User: The target is PRTRC system protein C from Chloroflexota: MTEQNPNTQPRIFKIGTTTIVEDESMSGKSLNEIKLNLQRTYPEVTHANIRETTLEDGSICYHFISRPGRKG

The starting nanobody, numbered sequentially along its chain, is: QVQLVESGGGLVQAGGSLRLSCAASGRTDSIYDMGWFRQAPGKERDIVAAIYWINDSTYYADSVKGRFTISRDNAKNTVYLQMNSLKPEDTAVYYCNAKTVDSRGILTDTSWGQGTQVTVSS

Computed backbone of the complex, before any changes:
Amino acid sequence: MTEQNPNTQPRIFKIGTTTIVEDESMSGKSLNEIKLNLQRTYPEVTHANIRETTLEDGSICYHFISRPGRKG
Amino acid sequence: QVQLVESGGGLVQAGGSLRLSCAASGRTDSIYDMGWFRQAPGKERDIVAAIYWINDSTYYADSVKGRFTISRDNAKNTVYLQMNSLKPEDTAVYYCNAKTVDSRGILTDTSWGQGTQVTVSS
């Protein structure tokens, strides 16, 4: 097993108007693991659609997009 | 708040080198990343390079890879851009940028320096 290439850029998570940046506690965790942790503070994340974009600095940004108040 | 002061710009011939510095002051303990952007006349401001405090990872725009190197000093308050093999296309105002976060990882501020002119003559 090879070690991961050094130093990947931190990921960005947008939930409504809140922008959360990856910290040390998130390092190496999958998007699903991070989503489960975010749900504790941001319940709207639980059923949100996730869109991925790349920011100007090459960072991957995951947009958690809430659905209008019913199942789609 | 973080205040940023750039220095090191100037006029240089193609093939030459410059080193830009960006000194941060104020609430520097909350800095998440710092980087360099540039803007040529009539163009949009584009990212050049960035360095991230969490793991010292770096980003470079394709147009500068292999020629520019971003680094920071041991005090963590100053970031440098070493620019080698300069081309006339690198002519622009270079801006230092910093983003800060709170203890919960929420982006709280984005700060910009005043800009420093880099002019590369052929």

Expert: All structures and binding outcomes here are computed predictions, and none comes from an experiment.

User: The first round is Y52W+T58Y. Binder Tyr52 rests against target Gln9 and Pro10 and hydrogen-bonds to target Asp57, while binder Thr58 has no lasting contact. What happens?

Expert: The modelled interaction gets stronger, and this design becomes the parent for further changes. Trp52 lies against all three target residues, without the hydrogen bond, and Tyr58 grazes target Gln4 and Gln9. The broader tryptophan ring may cover this patch better, though either change could be responsible.

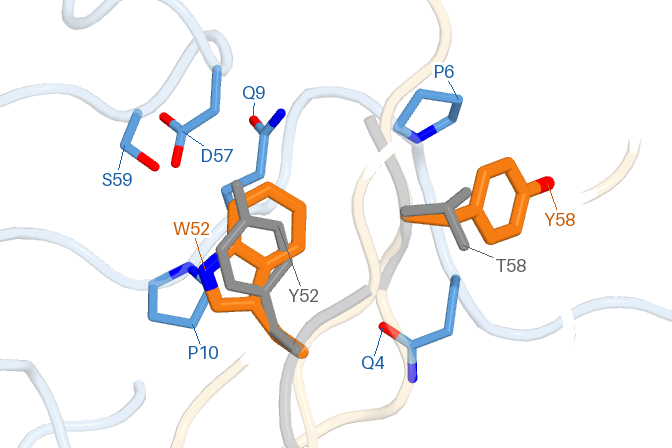
Y52W+T58Y is shown with old side chains in gray, new ones in orange and target residues, including Gln4, Gln9, Pro10 and Asp57, in blue. Here and below, any dashes link polar atoms that lie close in one sampled model; the description keeps to bonds found in a majority of the models.

User: What about Y32S+G105R? Tyr32 touches target Pro10 and Val21 and hydrogen-bonds to the target's Glu22 backbone. Gly105 pairs backbone to backbone with target Val21.

Expert: Predicted affinity is far lower, so the parent stays. The variant has no reliable placement on the target. Losing the aromatic ring or accommodating a long arginine could each be the cause.

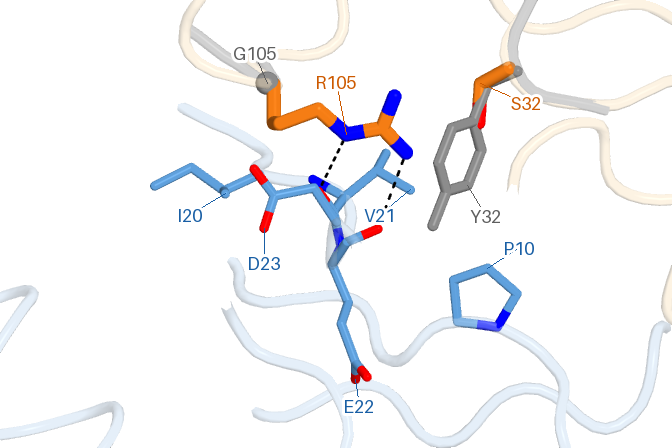
Y32S+G105R is shown near target Pro10, Val21 and Glu22.

User: In S57H+G105F+I106V, Ser57 starts against target Thr8, Gly105 pairs with target Val21, and Ile106 touches target Thr18. How does it fare?

Expert: The modelled interaction gets weaker. Phe105 keeps the backbone bond and leans on target Val21 and Asp23, and Val106 still meets Thr18, but His57 only brushes target Thr8 and Pro10. Binder Trp52, Asn55 and Tyr59 lose their respective contacts with target Asp57, Thr8 and Gly58, suggesting that the CDR2 loop is unsettled.

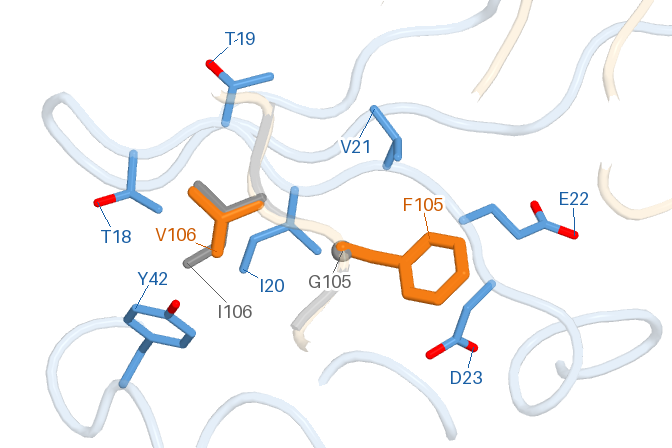
G105F+I106V is shown beside target Thr18, Val21 and Asp23.

User: And G105N alone, where glycine offers just its backbone bond to target Val21?

Expert: Predicted affinity is higher, and Asn105 joins the parent. It retains the backbone bond while also touching and hydrogen-bonding to target Asp23. A short amide can donate a hydrogen bond to a carboxylate, which probably explains the gain.

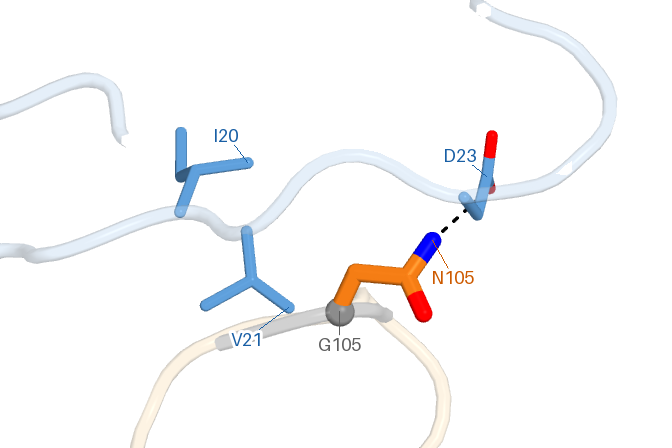
G105N is shown with target Ile20, Val21 and Asp23.

User: Next is Y32W+V101I+N105G. Tyr32 contacts target Pro10, Val21 and Glu22, Val101 touches target Val21, and Asn105 bonds to target Val21 and Asp23. What follows?

Expert: The modelled interaction gets much weaker, with no dependable bound arrangement. Returning to glycine gives up the favorable amide, and the two larger side chains may crowd each other around target Val21.

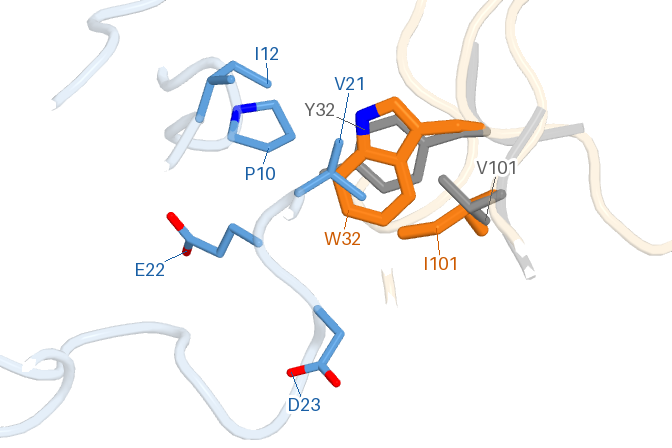
Y32W+V101I is overlaid on the parent's pose near target Pro10, Val21 and Glu22.

User: How about S57H+Y59N+N105M? Ser57 bonds to the target's Thr8 backbone, Tyr59 covers target Asp57 and Gly58, and Asn105 bonds to target Val21 and Asp23.

Expert: This round gives far lower predicted affinity. His57 hydrogen-bonds to Thr8, but Asn59 only skims target Gln9. Met105 keeps the backbone pairing and touches Asp23 without a hydrogen bond. Binder Ile47 and Trp52 also lose contact with target Glu56 and Asp57, respectively. Removing the ring at 59 and the amide at 105 plausibly both cost something.

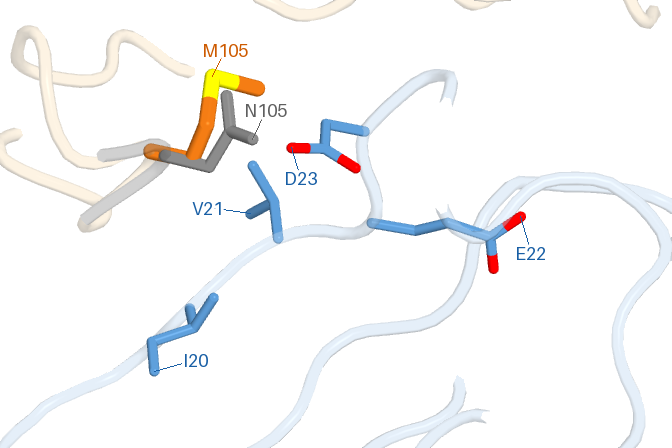
N105M is shown next to target Val21 and Asp23.

User: What does Y59F+T110D do? Tyr59 lies on target Asp57 and Gly58, and Thr110, in CDR3, has no consistent partner.

Expert: It makes the modelled interaction stronger, and both changes are carried forward. Phe59 covers the same residues, so the hydroxyl appears dispensable, and Asp110 has no regular contact either. The contacts do not explain the gain.

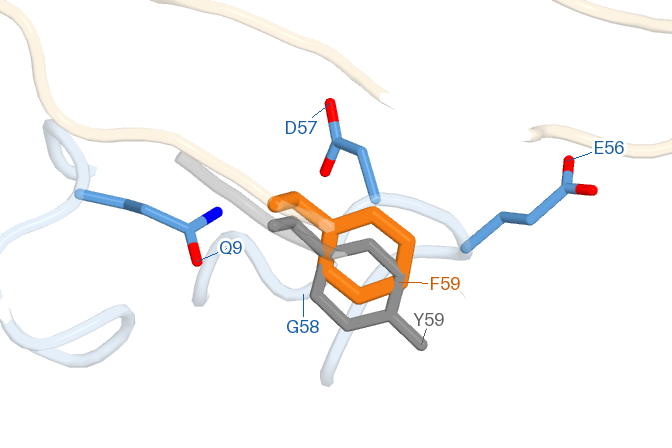
Y59F is shown against target Asp57 and Gly58.

User: Consider W52E+N55S. Trp52 spans target Gln9, Pro10 and Asp57, and Asn55 bonds to the backbone of target Thr8. What is predicted?

Expert: Predicted affinity is much lower, and the binder's position becomes uncertain. Glutamate removes a broad ring and would put negative charge near target Asp57, a likely penalty, although the shorter Ser55 may contribute.

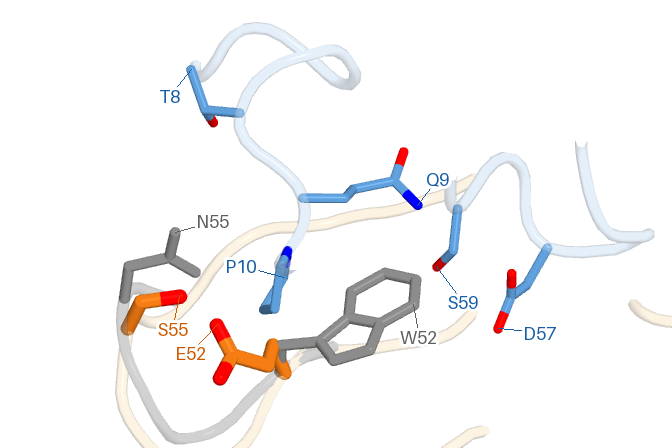
W52E+N55S is overlaid on the parent's pose by target Thr8, Pro10 and Asp57.

User: And N55L+S57Y+I106L? Asn55 bonds to the target's Thr8 backbone, Ser57 now touches target Gln9, and Ile106 meets target Thr18.

Expert: The modelled interaction is far weaker, and no trustworthy complex emerges. Leucine's side chain cannot hydrogen-bond, and tyrosine may be too bulky beside this target loop, but the three effects cannot be separated.

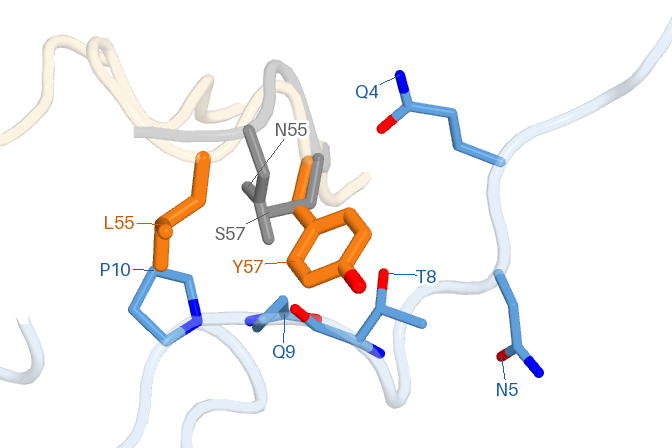
N55L+S57Y is overlaid on the parent's pose along target Thr8, Gln9 and Pro10.

User: In D56E+S57L+L107S, Asp56 has no stable contact, Ser57 touches target Gln9, and Leu107 lies on target Thr19 and Val21, pairing backbones with Thr19. What results?

Expert: Much lower predicted affinity, with no placement firm enough to read contacts from. Serine at 107 would cover less of the target strand, and leucine at 57 may fit poorly against a polar loop.

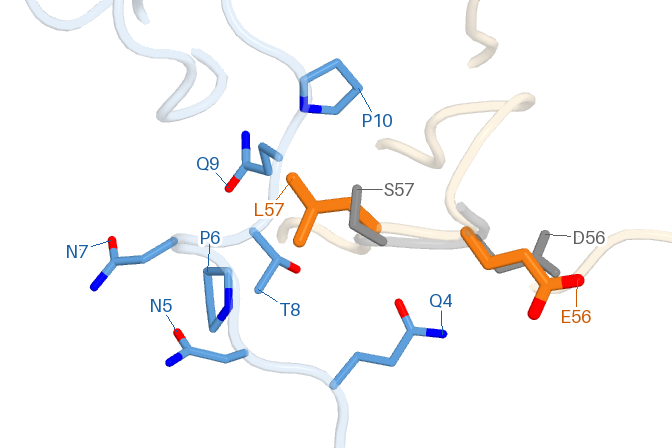
D56E+S57L is overlaid on the parent's pose near target Asn7, Thr8 and Gln9.

User: What of D56E+L107I, again starting from an unengaged Asp56 and from Leu107 on target Thr19 and Val21?

Expert: The modelled interaction gets weaker. Ile107 keeps leucine's contacts and Glu56 finds no partner. Target Val21 loses its contact with binder Val101 and gains one with binder Asn105. Isoleucine branches close to the backbone and may shift CDR3, though Glu56 cannot be excluded.

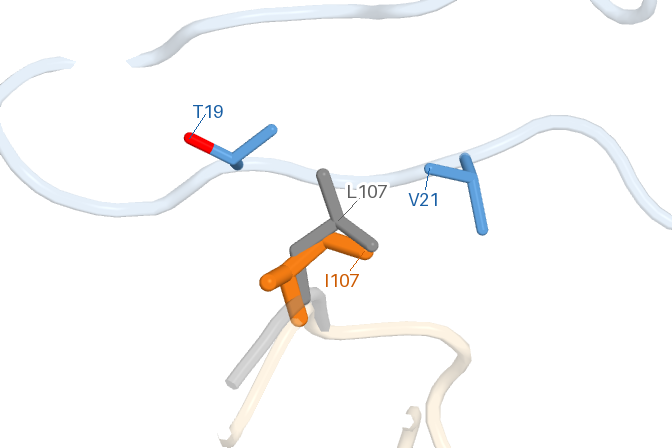
L107I is shown with target Thr19 and Val21.

User: How does Y32H+D56E compare? Tyr32 sits against target Pro10, Val21 and Glu22, bonding to the Glu22 backbone, while binder Asp56 has no regular partner.

Expert: Predicted affinity is far lower, and the binding geometry is unresolved. The smaller, more polar histidine may suit the proline and valine surface poorly, but Glu56 is again a possible contributor.

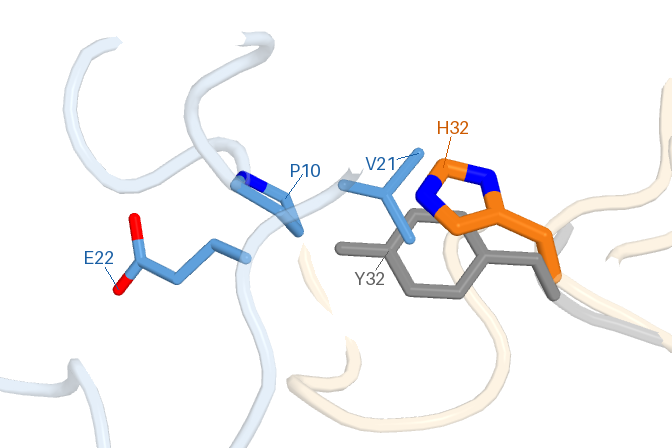
Y32H is overlaid on the parent's pose beside target Pro10, Val21 and Glu22.

User: Take N55S+S57D+L107R. Asn55 bonds to target Thr8, Ser57 touches target Gln9, and Leu107 covers target Thr19 and Val21. What is the effect?

Expert: The modelled interaction gets much weaker, leaving no credible docked structure. Two new charges arrive where the parent touches uncharged residues, and burying them without partners could be costly.

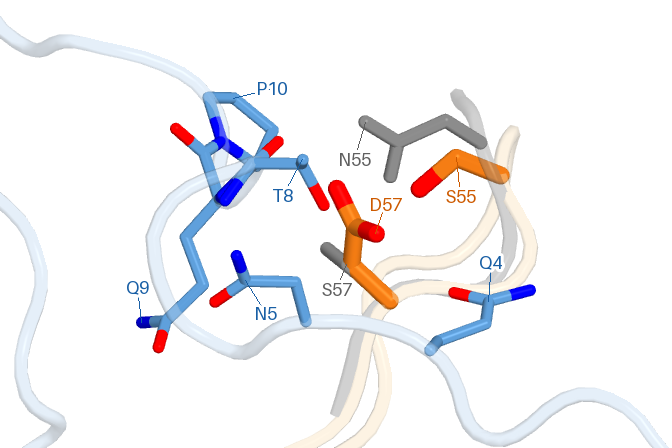
N55S+S57D is overlaid on the parent's pose near target Thr8 and Gln9.

User: And W52F+I106L? Trp52 rests on target Gln9, Pro10 and Asp57, and Ile106 on target Thr18.

Expert: Predicted affinity ends up far lower, and the binder cannot be placed with confidence. Both changes preserve hydrophobic character, so size or shape probably matters at one or both positions.

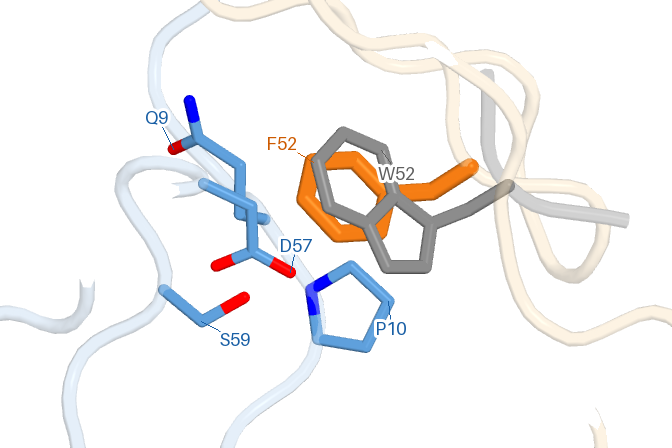
W52F is shown with target Gln9, Pro10 and Asp57.

User: What happens with I54Y+I106S? Ile54 sits among target Pro10, Asp23 and Glu24, and Ile106 touches target Thr18.

Expert: The result is a much weaker modelled interaction without a well-defined complex. Tyrosine may not fit the space that Ile54 fills, and serine would offer Thr18 little nonpolar surface.

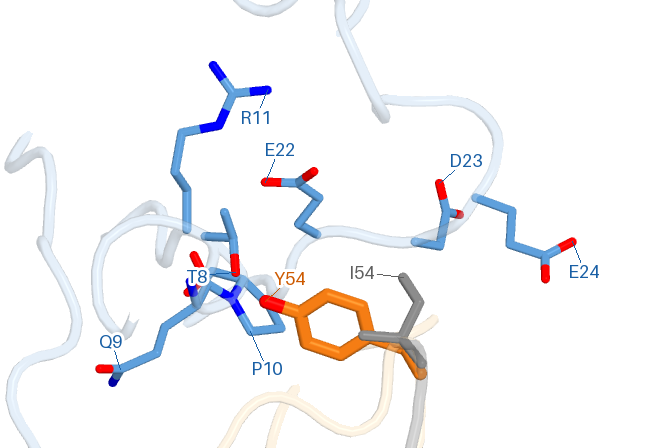
I54Y is overlaid on the parent's pose among target Pro10, Asp23 and Glu24.

User: In D33N+D56N+L107Y, neither aspartate has a lasting contact in the parent, and Leu107 lies on target Thr19 and Val21. How does this round go?

Expert: Predicted affinity is higher, and all three changes enter the parent. Tyr107 keeps the backbone bond and packing with Thr19 but not the Val21 contact. Asn33 grazes target Asp57, and Asn56 stays unengaged. Binder Asn55 gains a backbone hydrogen bond to target Asn7. Meanwhile binder Tyr32 loses target Pro10 and its bond to Glu22, and binder Ser57 leaves target Gln9.

Binder Asp33 lies near target Asp57 in the starting design, so removing negative charge may ease repulsion. The new ring may also help, but no change is isolated.

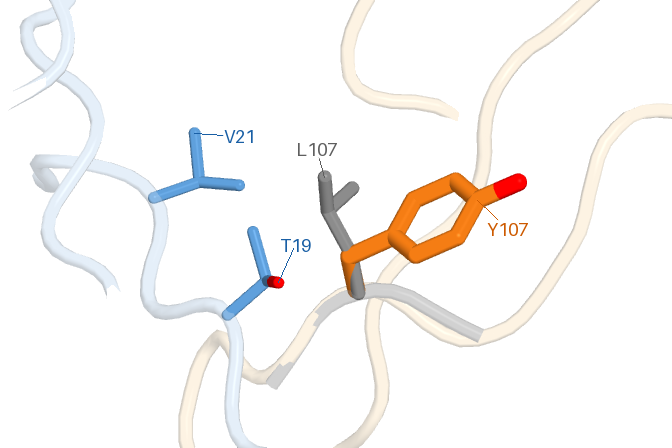
L107Y is shown beside target Thr19 and Val21.

User: What about Y107N alone? Tyr107 leans on target Thr19 and pairs with its backbone.

Expert: The modelled interaction gets far weaker. Asn107 keeps both contacts, so they do not account for the loss. The side chain evidently matters, perhaps because a ring buries more of the strand than a small polar amide does.

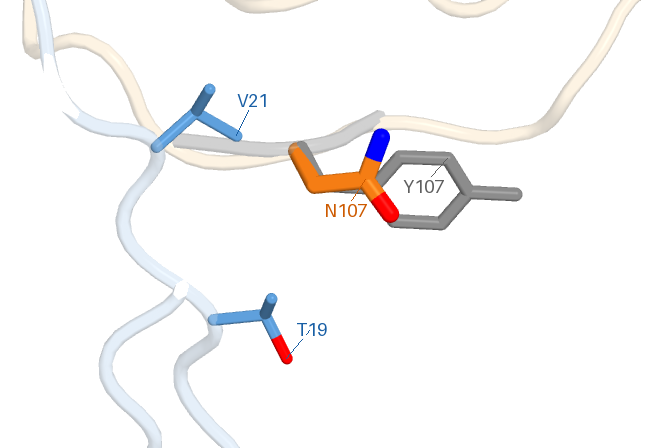
Y107N is shown beside target Thr19 and Val21.

User: And R104L+Y107R? Arg104 only brushes target Thr41, and Tyr107 lies along target Thr19.

Expert: Predicted affinity is much lower, with no reliable bound structure, and the parent stands. A poor match for arginine at 107 would agree with the asparagine result, though Leu104 may share responsibility.

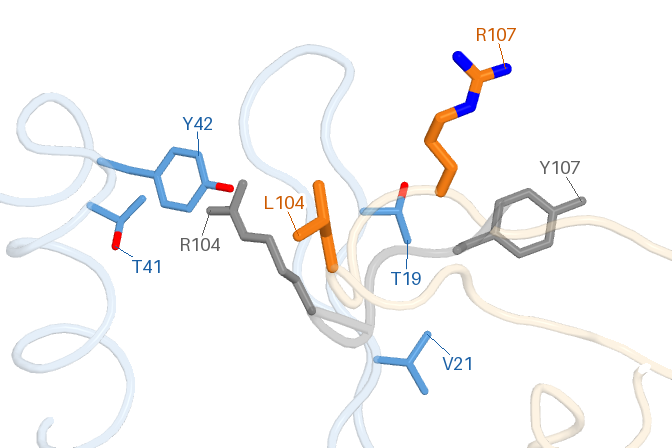
R104L+Y107R is shown with target Thr19, Val21, Thr41 and Tyr42.

User: Which design comes out best overall?

Expert: The one carrying D33N+Y52W+D56N+T58Y+Y59F+G105N+L107Y+T110D has far higher predicted affinity than the start and a confidently modelled interface. Its sequence is: QVQLVESGGGLVQAGGSLRLSCAASGRTDSIYNMGWFRQAPGKERDIVAAIWWINNSYFYADSVKGRFTISRDNAKNTVYLQMNSLKPEDTAVYYCNAKTVDSRNIYTDDSWGQGTQVTVSS

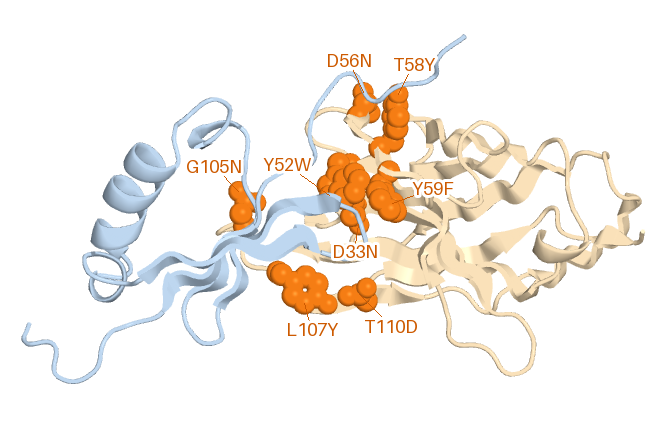
The whole final complex is shown with the target in pale blue, the binder in pale orange and side chains that differ from the start as orange spheres.

User: What does this target want from a binder?

Expert: The predictions favor a CDR3 that pairs its backbone with the target strand at Thr19 and Val21. The clearest evidence, from single changes, supports binder Asn105, whose amide reaches target Asp23, and a large ring over a small amide at 107. Binder Tyr32 and Val101 cover target Val21, and binder Ile106 covers target Thr18.

Around CDR2, the favored design sets Trp52 on target Gln9, Pro10 and Asp57, Phe59 on target Asp57 and Gly58, and Ile54 on target Pro10, Asp23 and Glu24. The binder's small polar Asn55 and Ser57, along with Tyr58, hydrogen-bond to the target loop from Gln4 to Thr8. Neutral residues at binder positions 33 and 56 may suit this acidic site.

The predictions disfavor replacing binder Tyr32 or Ile106, shrinking Trp52, putting bulk or charge at 57, and placing small polar or charged side chains at 107. Most of these cautions rest on combined changes, so they are less certain for any one position.